# Side-chain replacements in a minibinder against a GNAT acetyltransferase domain

The target is an acetyltransferase (GNAT) domain-containing protein from Gammaproteobacteria.

Target sequence: MKIFEADETYLMALNTFYLVQGYHSDWGKKERAFIATDNNQIVGAVKIELNYGVSVLRGMYISKKYQSNGLGTAFIKHIEPILNQTVSYCMPFSHLRDFYSQIGFKVVNPESYPAFLAKRYYGYESKGYKVIAMYRENTT

Starting binder sequence: MLTEKEIEEYLKLLTKSFKESKRKAFEIYYKFKKTITKLQLQQWLNNLKELEENFIDDYEEISKGYYLEDFFERDIN

In silico complex, binder last:
Amino acid sequence: MKIFEADETYLMALNTFYLVQGYHSDWGKKERAFIATDNNQIVGAVKIELNYGVSVLRGMYISKKYQSNGLGTAFIKHIEPILNQTVSYCMPFSHLRDFYSQIGFKVVNPESYPAFLAKRYYGYESKGYKVIAMYRENTT
Amino acid sequence: MLTEKEIEEYLKLLTKSFKESKRKAFEIYYKFKKTITKLQLQQWLNNLKELEENFIDDYEEISKGYYLEDFFERDIN
Repeated sequence: MKIFEADETYLMALNTFYLVQGYHSDWGKKERAFIATDNNQIVGAVKIELNYGVSVLRGMYISKKYQSNGLGTAFIKHIEPILNQTVSYCMPFSHLRDFYSQIGFKVVNPESYPAFLAKRYYGYESKGYKVIAMYRENTT
Repeated sequence: MLTEKEIEEYLKLLTKSFKESKRKAFEIYYKFKKTITKLQLQQWLNNLKELEENFIDDYEEISKGYYLEDFFERDIN
């Protein structure tokens, strides 16, 4: 199983993969996507949104059949060098705190977020989603 | 364990989400139909099969009163 950055030839497959996971957000122009494949099928994906000079980690999904196999950890370790280049944010569900802490994300107050992300965080919260605000320093 | 009321509500939400995902999957197919390769078509067909299998599995689990922890986490992030 190989983790690599997707190019545009994976656009159809990646967007359909996300629908299989119940995630209805398409791969966007400001996003780099990283995928894992098994027999040419996408079995896991994550995206890095690059916006206003910061990174936002989002769209982390693993196919049900491949969950609990360490693939999630392999993904975040694979993208860690890319995240080192900027400050990074993620807004995971609260039960995923320890998972993202593996690569240096820390819980922060959403008031400390850039305006566009703070708005997104409070939008999720107002809909009843149990998310937390996390932040990762850039490293040299 | 889910209550009987929760089971009914969650099955309704699951079915709505599945129908929307299936509709969108066909929209993707039609968008790329003229340029689709054999590999891309096979990937799409396999994804559609998995979408349907996941729905059947999830429907059964909820019908038994089991929680789907990721159910409320879909459609964001």

All structures and effects on binding described here are computed, not measured, and reflect how a structure prediction model judges each interface.

## 1. A25Y/E73L

Binder Ala25, in the first helix, grazes target Leu19, while Glu73, in the C-terminal tail, rests against target Phe93 and hydrogen-bonds to His95. Predicted affinity falls sharply. The binder shifts: Tyr25 meets target Thr16, Leu73 moves to target Tyr61, Tyr124 and Val131, and the first helix loses contacts with target Leu11, Met12 and Asn15. Either a bulky ring beneath the helix or the missing polar bond in the tail could be responsible.

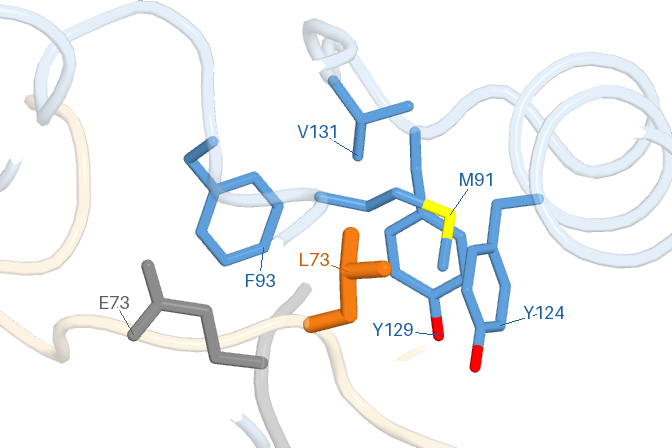
E73L near target Phe93, Tyr124 and Val131, with the old binder laid onto the new pose, the old side chain gray, the new one orange and target residues blue. Throughout, dashed lines are the polar contacts of just the one model drawn; some don't hold up in repeat predictions, and the text doesn't count them.

## 2. E20K/E50N/D75N

Binder Glu20 lies against target His24, Glu50 in the second helix touches target Val20, and Asp75 in the tail hydrogen-bonds to target Gly22 and His24. The mutant is a far poorer predicted binder. It cannot be placed reliably, so its contacts offer no explanation, although the changes remove negative charge from both neighbours of target His24.

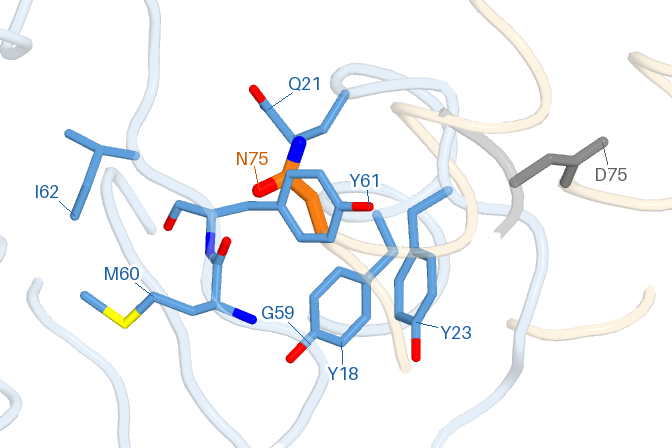
D75N near target Tyr23, Gly59 and Tyr61, with the mutant laid onto the parent's pose.

## 3. A25P/Q43V/E73D

Besides binder Ala25 and Glu73, this mutant alters Gln43, which hydrogen-bonds from the second helix to the backbone of target Asn40 and touches Gln41. The result is a large predicted loss, with no dependable binding mode. Proline and valine both suit helices poorly, and aspartate has less reach than glutamate, so all three are plausible causes.

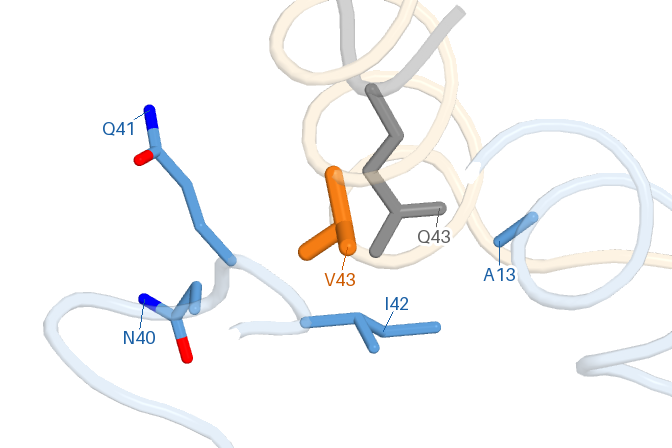
Q43V beside target Ala13, Asn40 and Gln41.

## 4. F32L/D75Y

Binder Phe32 covers target Leu11 and Met12, and Asp75 bonds to target Gly22 and His24. This pair ranks far lower than the parent. The model settles on no clear arrangement; leucine may cover the hydrophobic patch less fully, or tyrosine may fit the tail's site badly.

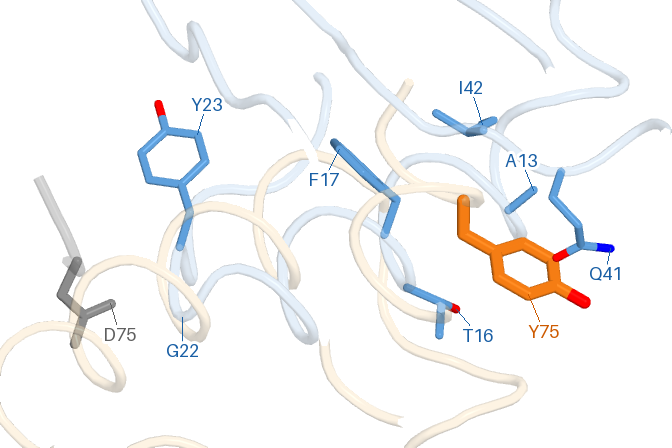
D75Y near target Phe17, Gly22 and Tyr23, with the mutant superposed on the parent's pose.

## 5. N46L/E73F

Binder Asn46, in the second helix, touches target Gln41, and Glu73 engages target Phe93 and His95. Predicted affinity falls. Leu46 and Phe73 keep the contacts with target Gln41 and Phe93, respectively, but the His95 hydrogen bond disappears, and the second helix loses contacts around target Thr9 and Asn40. Nonpolar contact seems an inadequate substitute for polar groups at one or both sites.

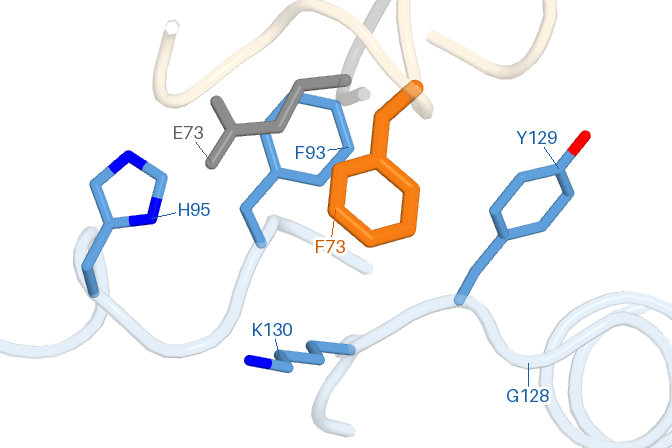
E73F beside target Phe93, His95 and Tyr129.

## 6. A25K/F72M/I76R

Binder Ala25 brushes target Leu19, and Phe72 brushes target Phe93 and Tyr129. Ile76 sits among target Phe93, Tyr124 and Tyr129, with its backbone bonded to Tyr61. The predicted loss is large, and the binder's position becomes uncertain. Putting charged arginine into that aromatic cluster is a likely cost, though lysine beside target Leu19 could also contribute.

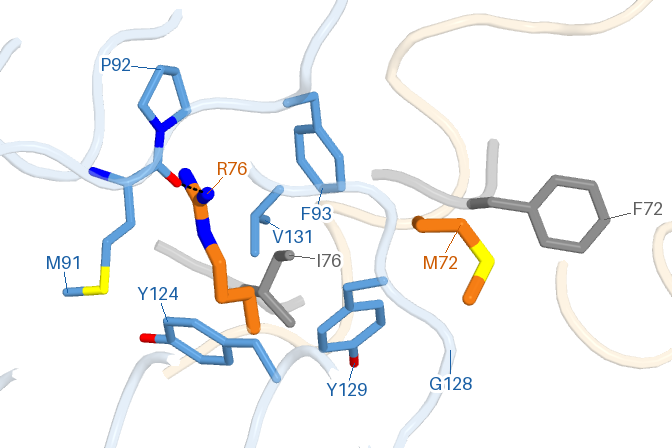
I76R and F72M near target Phe93, Tyr124 and Tyr129.

## 7. A25M/D58Y

Binder Ala25 only just reaches target Leu19, while Asp58, in the second helix, forms a salt bridge with target Lys64. The mutant is a better predicted binder and becomes the parent.

Met25 lies against both target Thr16 and Leu19, whereas Tyr58 merely skims target Lys64. A flexible hydrophobic chain filling the space left by alanine is the likelier explanation, although the replacements are not separated. The tail also rearranges, bringing binder Arg74 and Asp75 against target Tyr61.

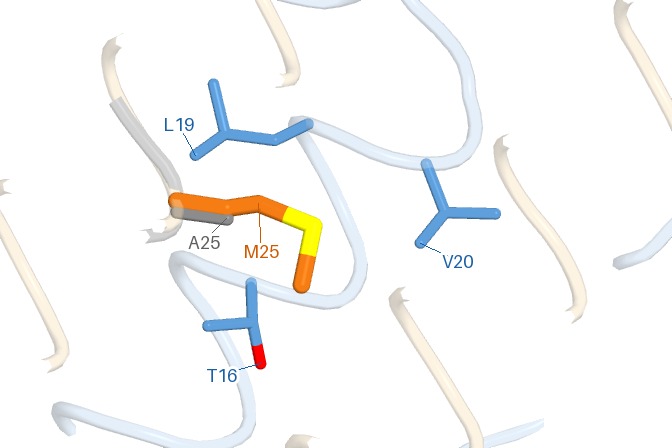
A25M beside target Thr16, Leu19 and Val20.

## 8. E20I/I36M/R74Q

In the new parent, binder Glu20 touches target His24, and Ile36, between the helices, touches target Met12. Arg74 lies along target Tyr61 and hydrogen-bonds to the backbone of Gln21. Predicted affinity drops steeply. No trustworthy complex emerges, leaving the cause unresolved among three separate sites.

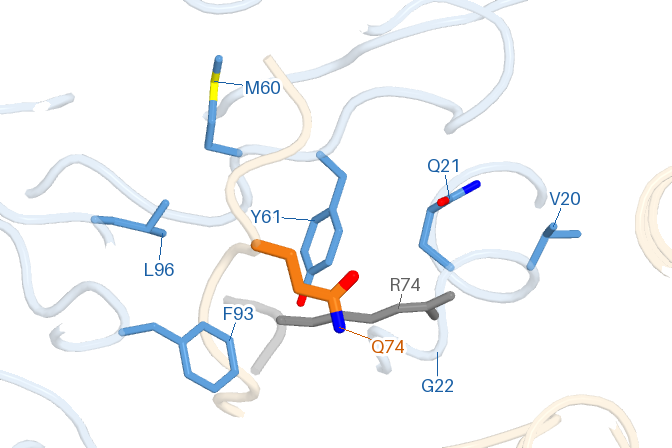
R74Q near target Gln21, Gly22 and Tyr61.

## 9. E20I/D75R/N77E

The replacement of binder Glu20, beside target His24, is now paired with two in the tail. Asp75 bonds to the backbone of target Gly59 and Met60 and to Tyr61, while Asn77 bonds to target Tyr23, Arg58 and Tyr124. This mutant ranks far lower, again without a reliable placement. Sharing E20I with mutant 8 casts suspicion on that replacement.

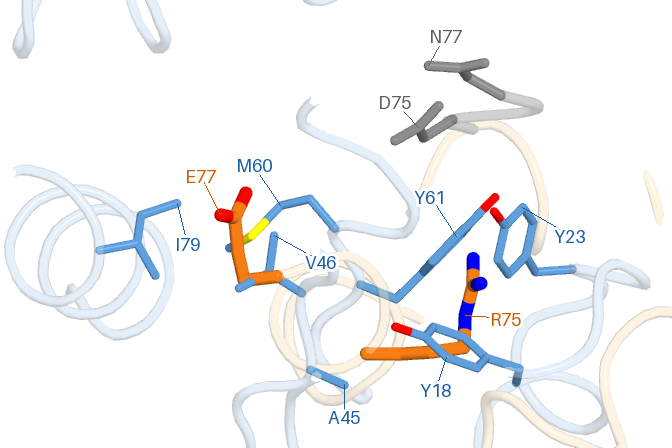
N77E and D75R near target Tyr23, Met60 and Tyr61, with the mutant laid onto the parent's pose.

## 10. E20I/R74Q/D75R

This combination alters binder Glu20, against target His24, and Arg74 and Asp75, both against target Tyr61. It is a much poorer predicted binder, with no well-defined binding mode. E20I is the only replacement common to mutants 8, 9 and 10, suggesting that a branched hydrophobic residue is unsuitable next to the target's polar histidine.

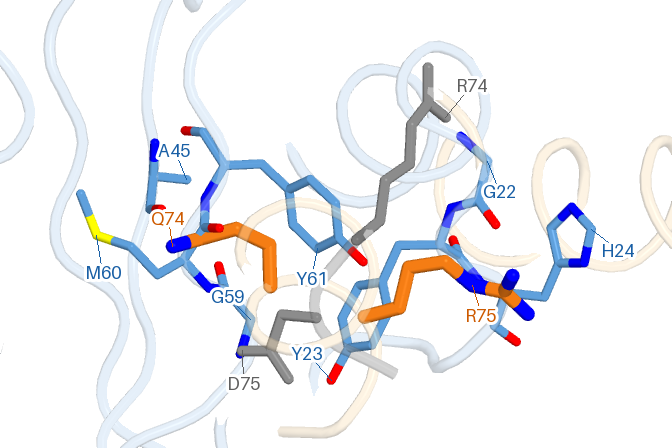
R74Q and D75R near target Gly22, Gly59 and Tyr61, with the mutant superposed on the parent's pose.

## 11. F71Y/D75R/N77E

Binder Phe71 has no lasting contact with the target, whereas Asp75 and Asn77 tie the tail to target Gly59, Met60, Tyr61, Tyr23, Arg58 and Tyr124. Predicted affinity is essentially unchanged, and the parent is retained.

Tyr71 grazes target Gln21 and Gly22. Arg75 gives up its hydrogen bonds but stays against target Tyr61, and Glu77 touches target Tyr23 and Tyr124 while keeping a backbone bond to Arg58. Since the same D75R/N77E pair is tolerated here, E20I probably explains mutant 9, unless Tyr71 compensates.

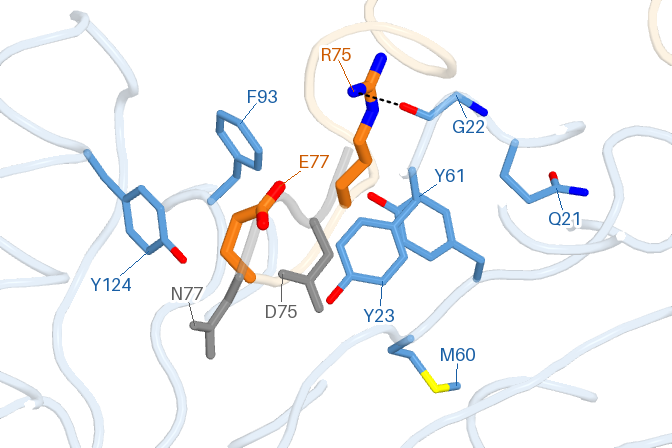
N77E and D75R among target Tyr23, Tyr61 and Tyr124.

## 12. L39F/R74L

Binder Leu39, early in the second helix, touches target Asn40, and Arg74 engages target Gln21 and Tyr61. A large predicted loss follows. Phe39 still meets target Asn40, but Leu74 touches only target Gly22. Position 74 may need a side chain able to hydrogen-bond, although a penalty from the larger ring at 39 cannot be excluded.

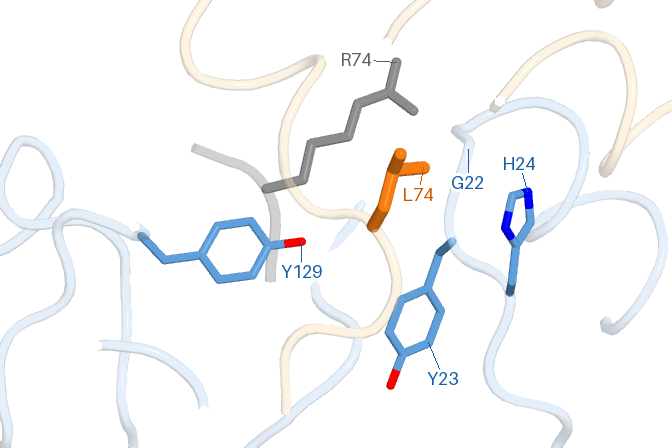
R74L near target Gly22, Tyr23 and His24, with the old binder laid onto the new pose.

## 13. S17D/I28A/L39E

Binder Ser17 lightly touches target Gly22 and His24, Ile28 rests against target Met12 and Asn15, and Leu39 meets target Asn40. The mutant ranks about level with the parent and is not carried forward.

Ala28 retains only faint contact, but Asp17 hydrogen-bonds to target His24 and Glu39 to target Asn40. These bonds may offset the lost packing. Binder Glu20 also leaves target His24, so that particular contact appears dispensable when other residues engage the histidine.

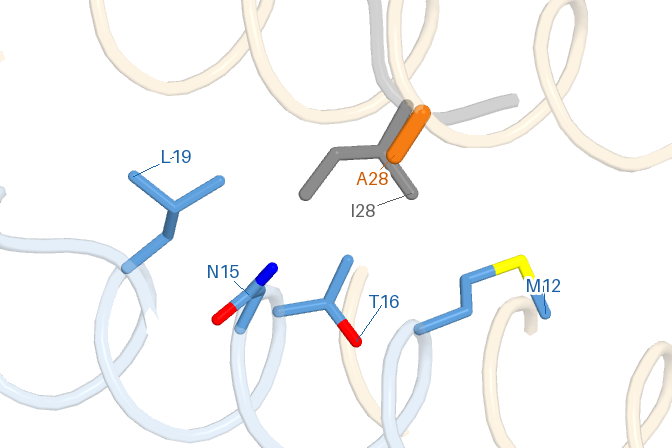
I28A beside target Met12, Asn15 and Thr16.

## 14. E20N/Q43Y/D70Q

Binder Glu20 touches target His24, Gln43 bonds to the backbone of target Asn40, and Asp70 in the tail brushes target Lys64. Predicted affinity falls heavily. Asn20 scarcely reaches the histidine, Gln70 has no stable partner, and Tyr43 turns to target Ala13 and Thr16. The binder moves, and its tail loses contacts with target Phe93 and Tyr61. The bulky tyrosine may displace it, but the change at Glu20 is equally suspect.

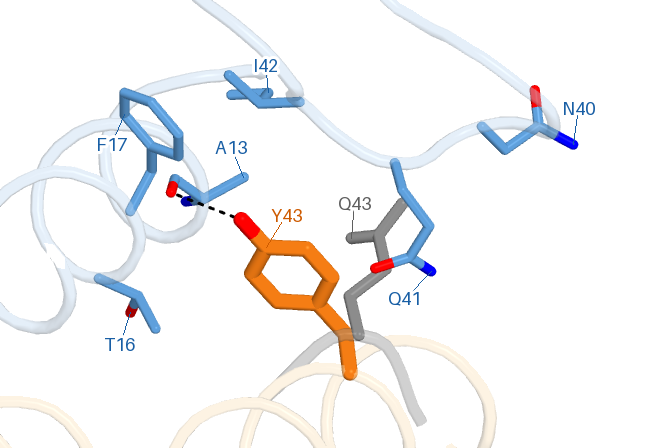
Q43Y near target Ala13, Thr16 and Asn40.

## 15. L39V/Q43M/D70H

Binder Leu39 and Gln43 both engage target Asn40, Gln43 also touches target Gln41, and Asp70 skims target Lys64. The mutant is a poorer predicted binder. Val39 and His70 make no persistent contact, while Met43 spreads across target Tyr10, Ala13, Asn40 and Ile42. That broader packing may not repay the loss of glutamine's hydrogen bond and leucine's reach.

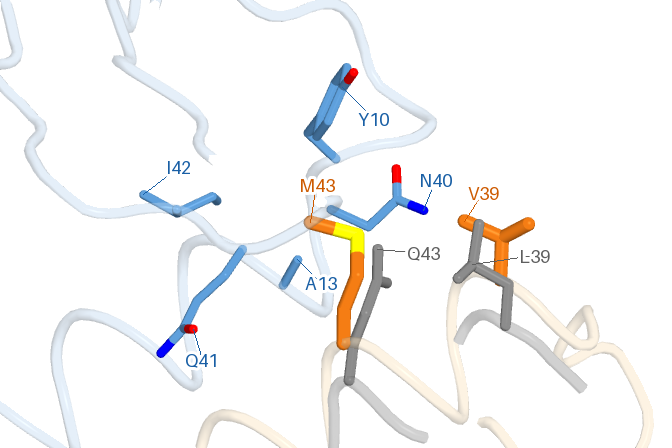
Q43M and L39V near target Tyr10, Asn40 and Ile42.

## 16. L13I/R74Q/N77E

Binder Leu13, in the first helix, makes no sustained target contact. Arg74 engages target Gln21 and Tyr61, and Asn77 bonds to target Tyr23, Arg58 and Tyr124. Predicted affinity rises, and this mutant becomes the parent.

Ile13 stays clear of the target. Gln74 remains against target Tyr61 and hydrogen-bonds to the backbone of Ile62, while Glu77 keeps asparagine's partners and adds a salt bridge to target Arg120. An acid suits this arginine-rich site, but N77E brings neither that bridge nor a predicted gain in mutant 11, so its benefit probably depends on the rest of the tail. R74Q now also looks an unlikely sole cause of the outcomes in mutants 8 and 10.

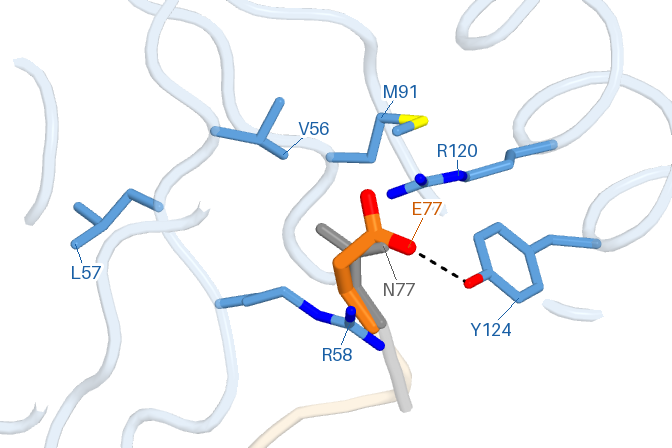
N77E among target Arg58, Arg120 and Tyr124.

## 17. M25L/Q74R/E77N

This mutant restores the earlier residues at binder Gln74, which engages target Tyr61 and Ile62, and at Glu77, which bridges to target Arg120. It also replaces Met25, lying against target Thr16 and Leu19. It ranks far lower.

The binder shifts, Leu25 touches only target Thr16, and contacts with target Leu11 and Asn15 are lost. Arg74 returns to target Gln21, and Asn77 keeps just a backbone bond to target Arg58. The reversions plausibly undo the preceding predicted gain, and branched leucine may add to the cost by fitting less well than methionine.

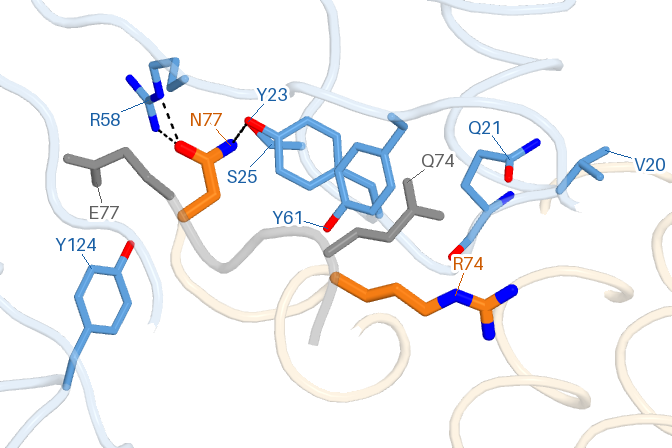
E77N and Q74R near target Gln21, Arg58 and Tyr124.

## 18. S17D/E20Y

Binder Ser17 grazes target Gly22 and His24, and Glu20 lies against that same histidine. The predicted loss is large, and no credible placement is found. Because S17D is tolerated in mutant 13, albeit in a different background, E20Y is the likelier cause.

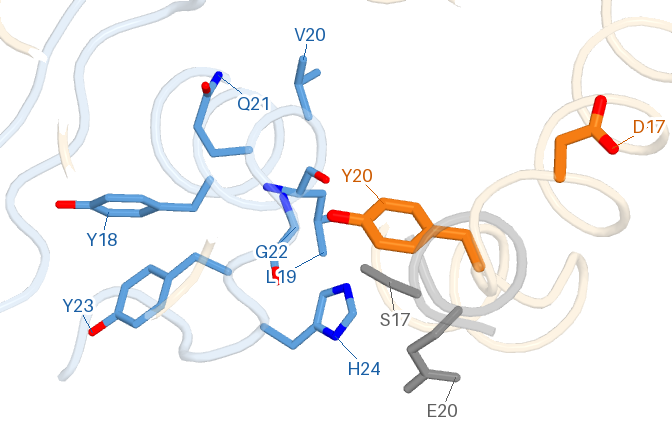
E20Y and S17D near target Gly22, Tyr23 and His24, with the mutant laid onto the parent's pose.

## 19. Y58W/F71V/E77I

In the parent, binder Tyr58 rests against target Lys64, Phe71 touches target Gly22, and Glu77 bonds to target Tyr23, Arg58, Arg120 and Tyr124. Predicted affinity falls. Trp58 only brushes target Val20 and Lys64, and Val71 loses contact. Ile77 preserves the backbone bonds and nestles among target Phe93, Tyr124 and Tyr129, but forfeits the salt bridge and the tyrosine hydrogen bond. The carboxylate seems more useful than this packing, though the other replacements may share the cost.

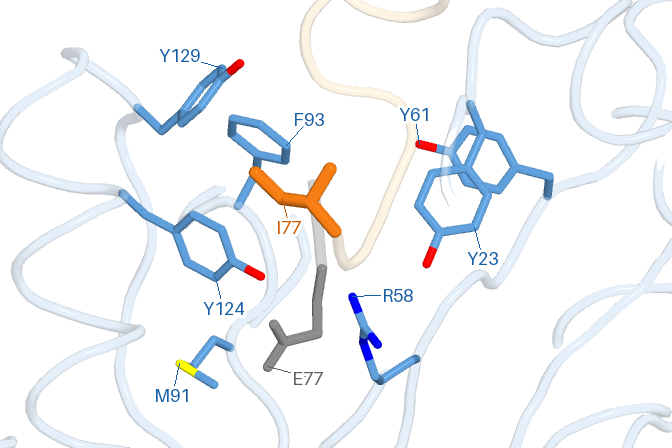
E77I among target Arg58, Phe93, Tyr124 and Tyr129.

## What the target asks of a binder

The best design is mutant 16, carrying L13I/A25M/D58Y/R74Q/N77E. It ranks far higher than the starting binder, and its interface is predicted with confidence.

Final sequence: MLTEKEIEEYLKILTKSFKESKRKMFEIYYKFKKTITKLQLQQWLNNLKELEENFIDYYEEISKGYYLEDFFEQDIE

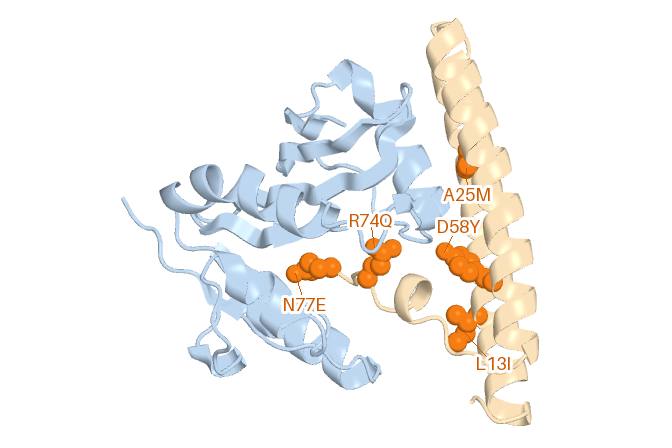
The final complex, with the target pale blue, the binder pale orange and side chains that differ from the start as orange spheres.

No replacement is tested alone, so these preferences are inferred from combinations. Along the target helix running from Leu11 to Val20, the predictions favor hydrophobic cover from binder Met25, Phe32, Ile36, Trp44 and Leu51, with Ile28 apparently more negotiable. Flexible methionine is preferred at binder position 25, where tyrosine, proline, lysine and leucine all accompany large predicted losses.

In the binder's tail, the predictions favor Glu73 against target Phe93 and His95, a hydrogen-bonding Gln74 beside target Tyr61 and Ile62, and hydrophobic Ile76 among target Phe93, Tyr124 and Tyr129. They also favor an acidic residue at position 77, within reach of target Arg120 and Tyr124. Binder Asp75 bonds to the target backbone, although arginine is tolerated there in one background.

The predictions further favor keeping binder Glu20 near target His24 and Gln43 at the backbone of target Asn40, since every mutant that alters either ranks lower. The main things to avoid are replacing those two residues, placing a charge at position 76, and trading the polar side chains at 73, 74 and 77 for purely hydrophobic ones.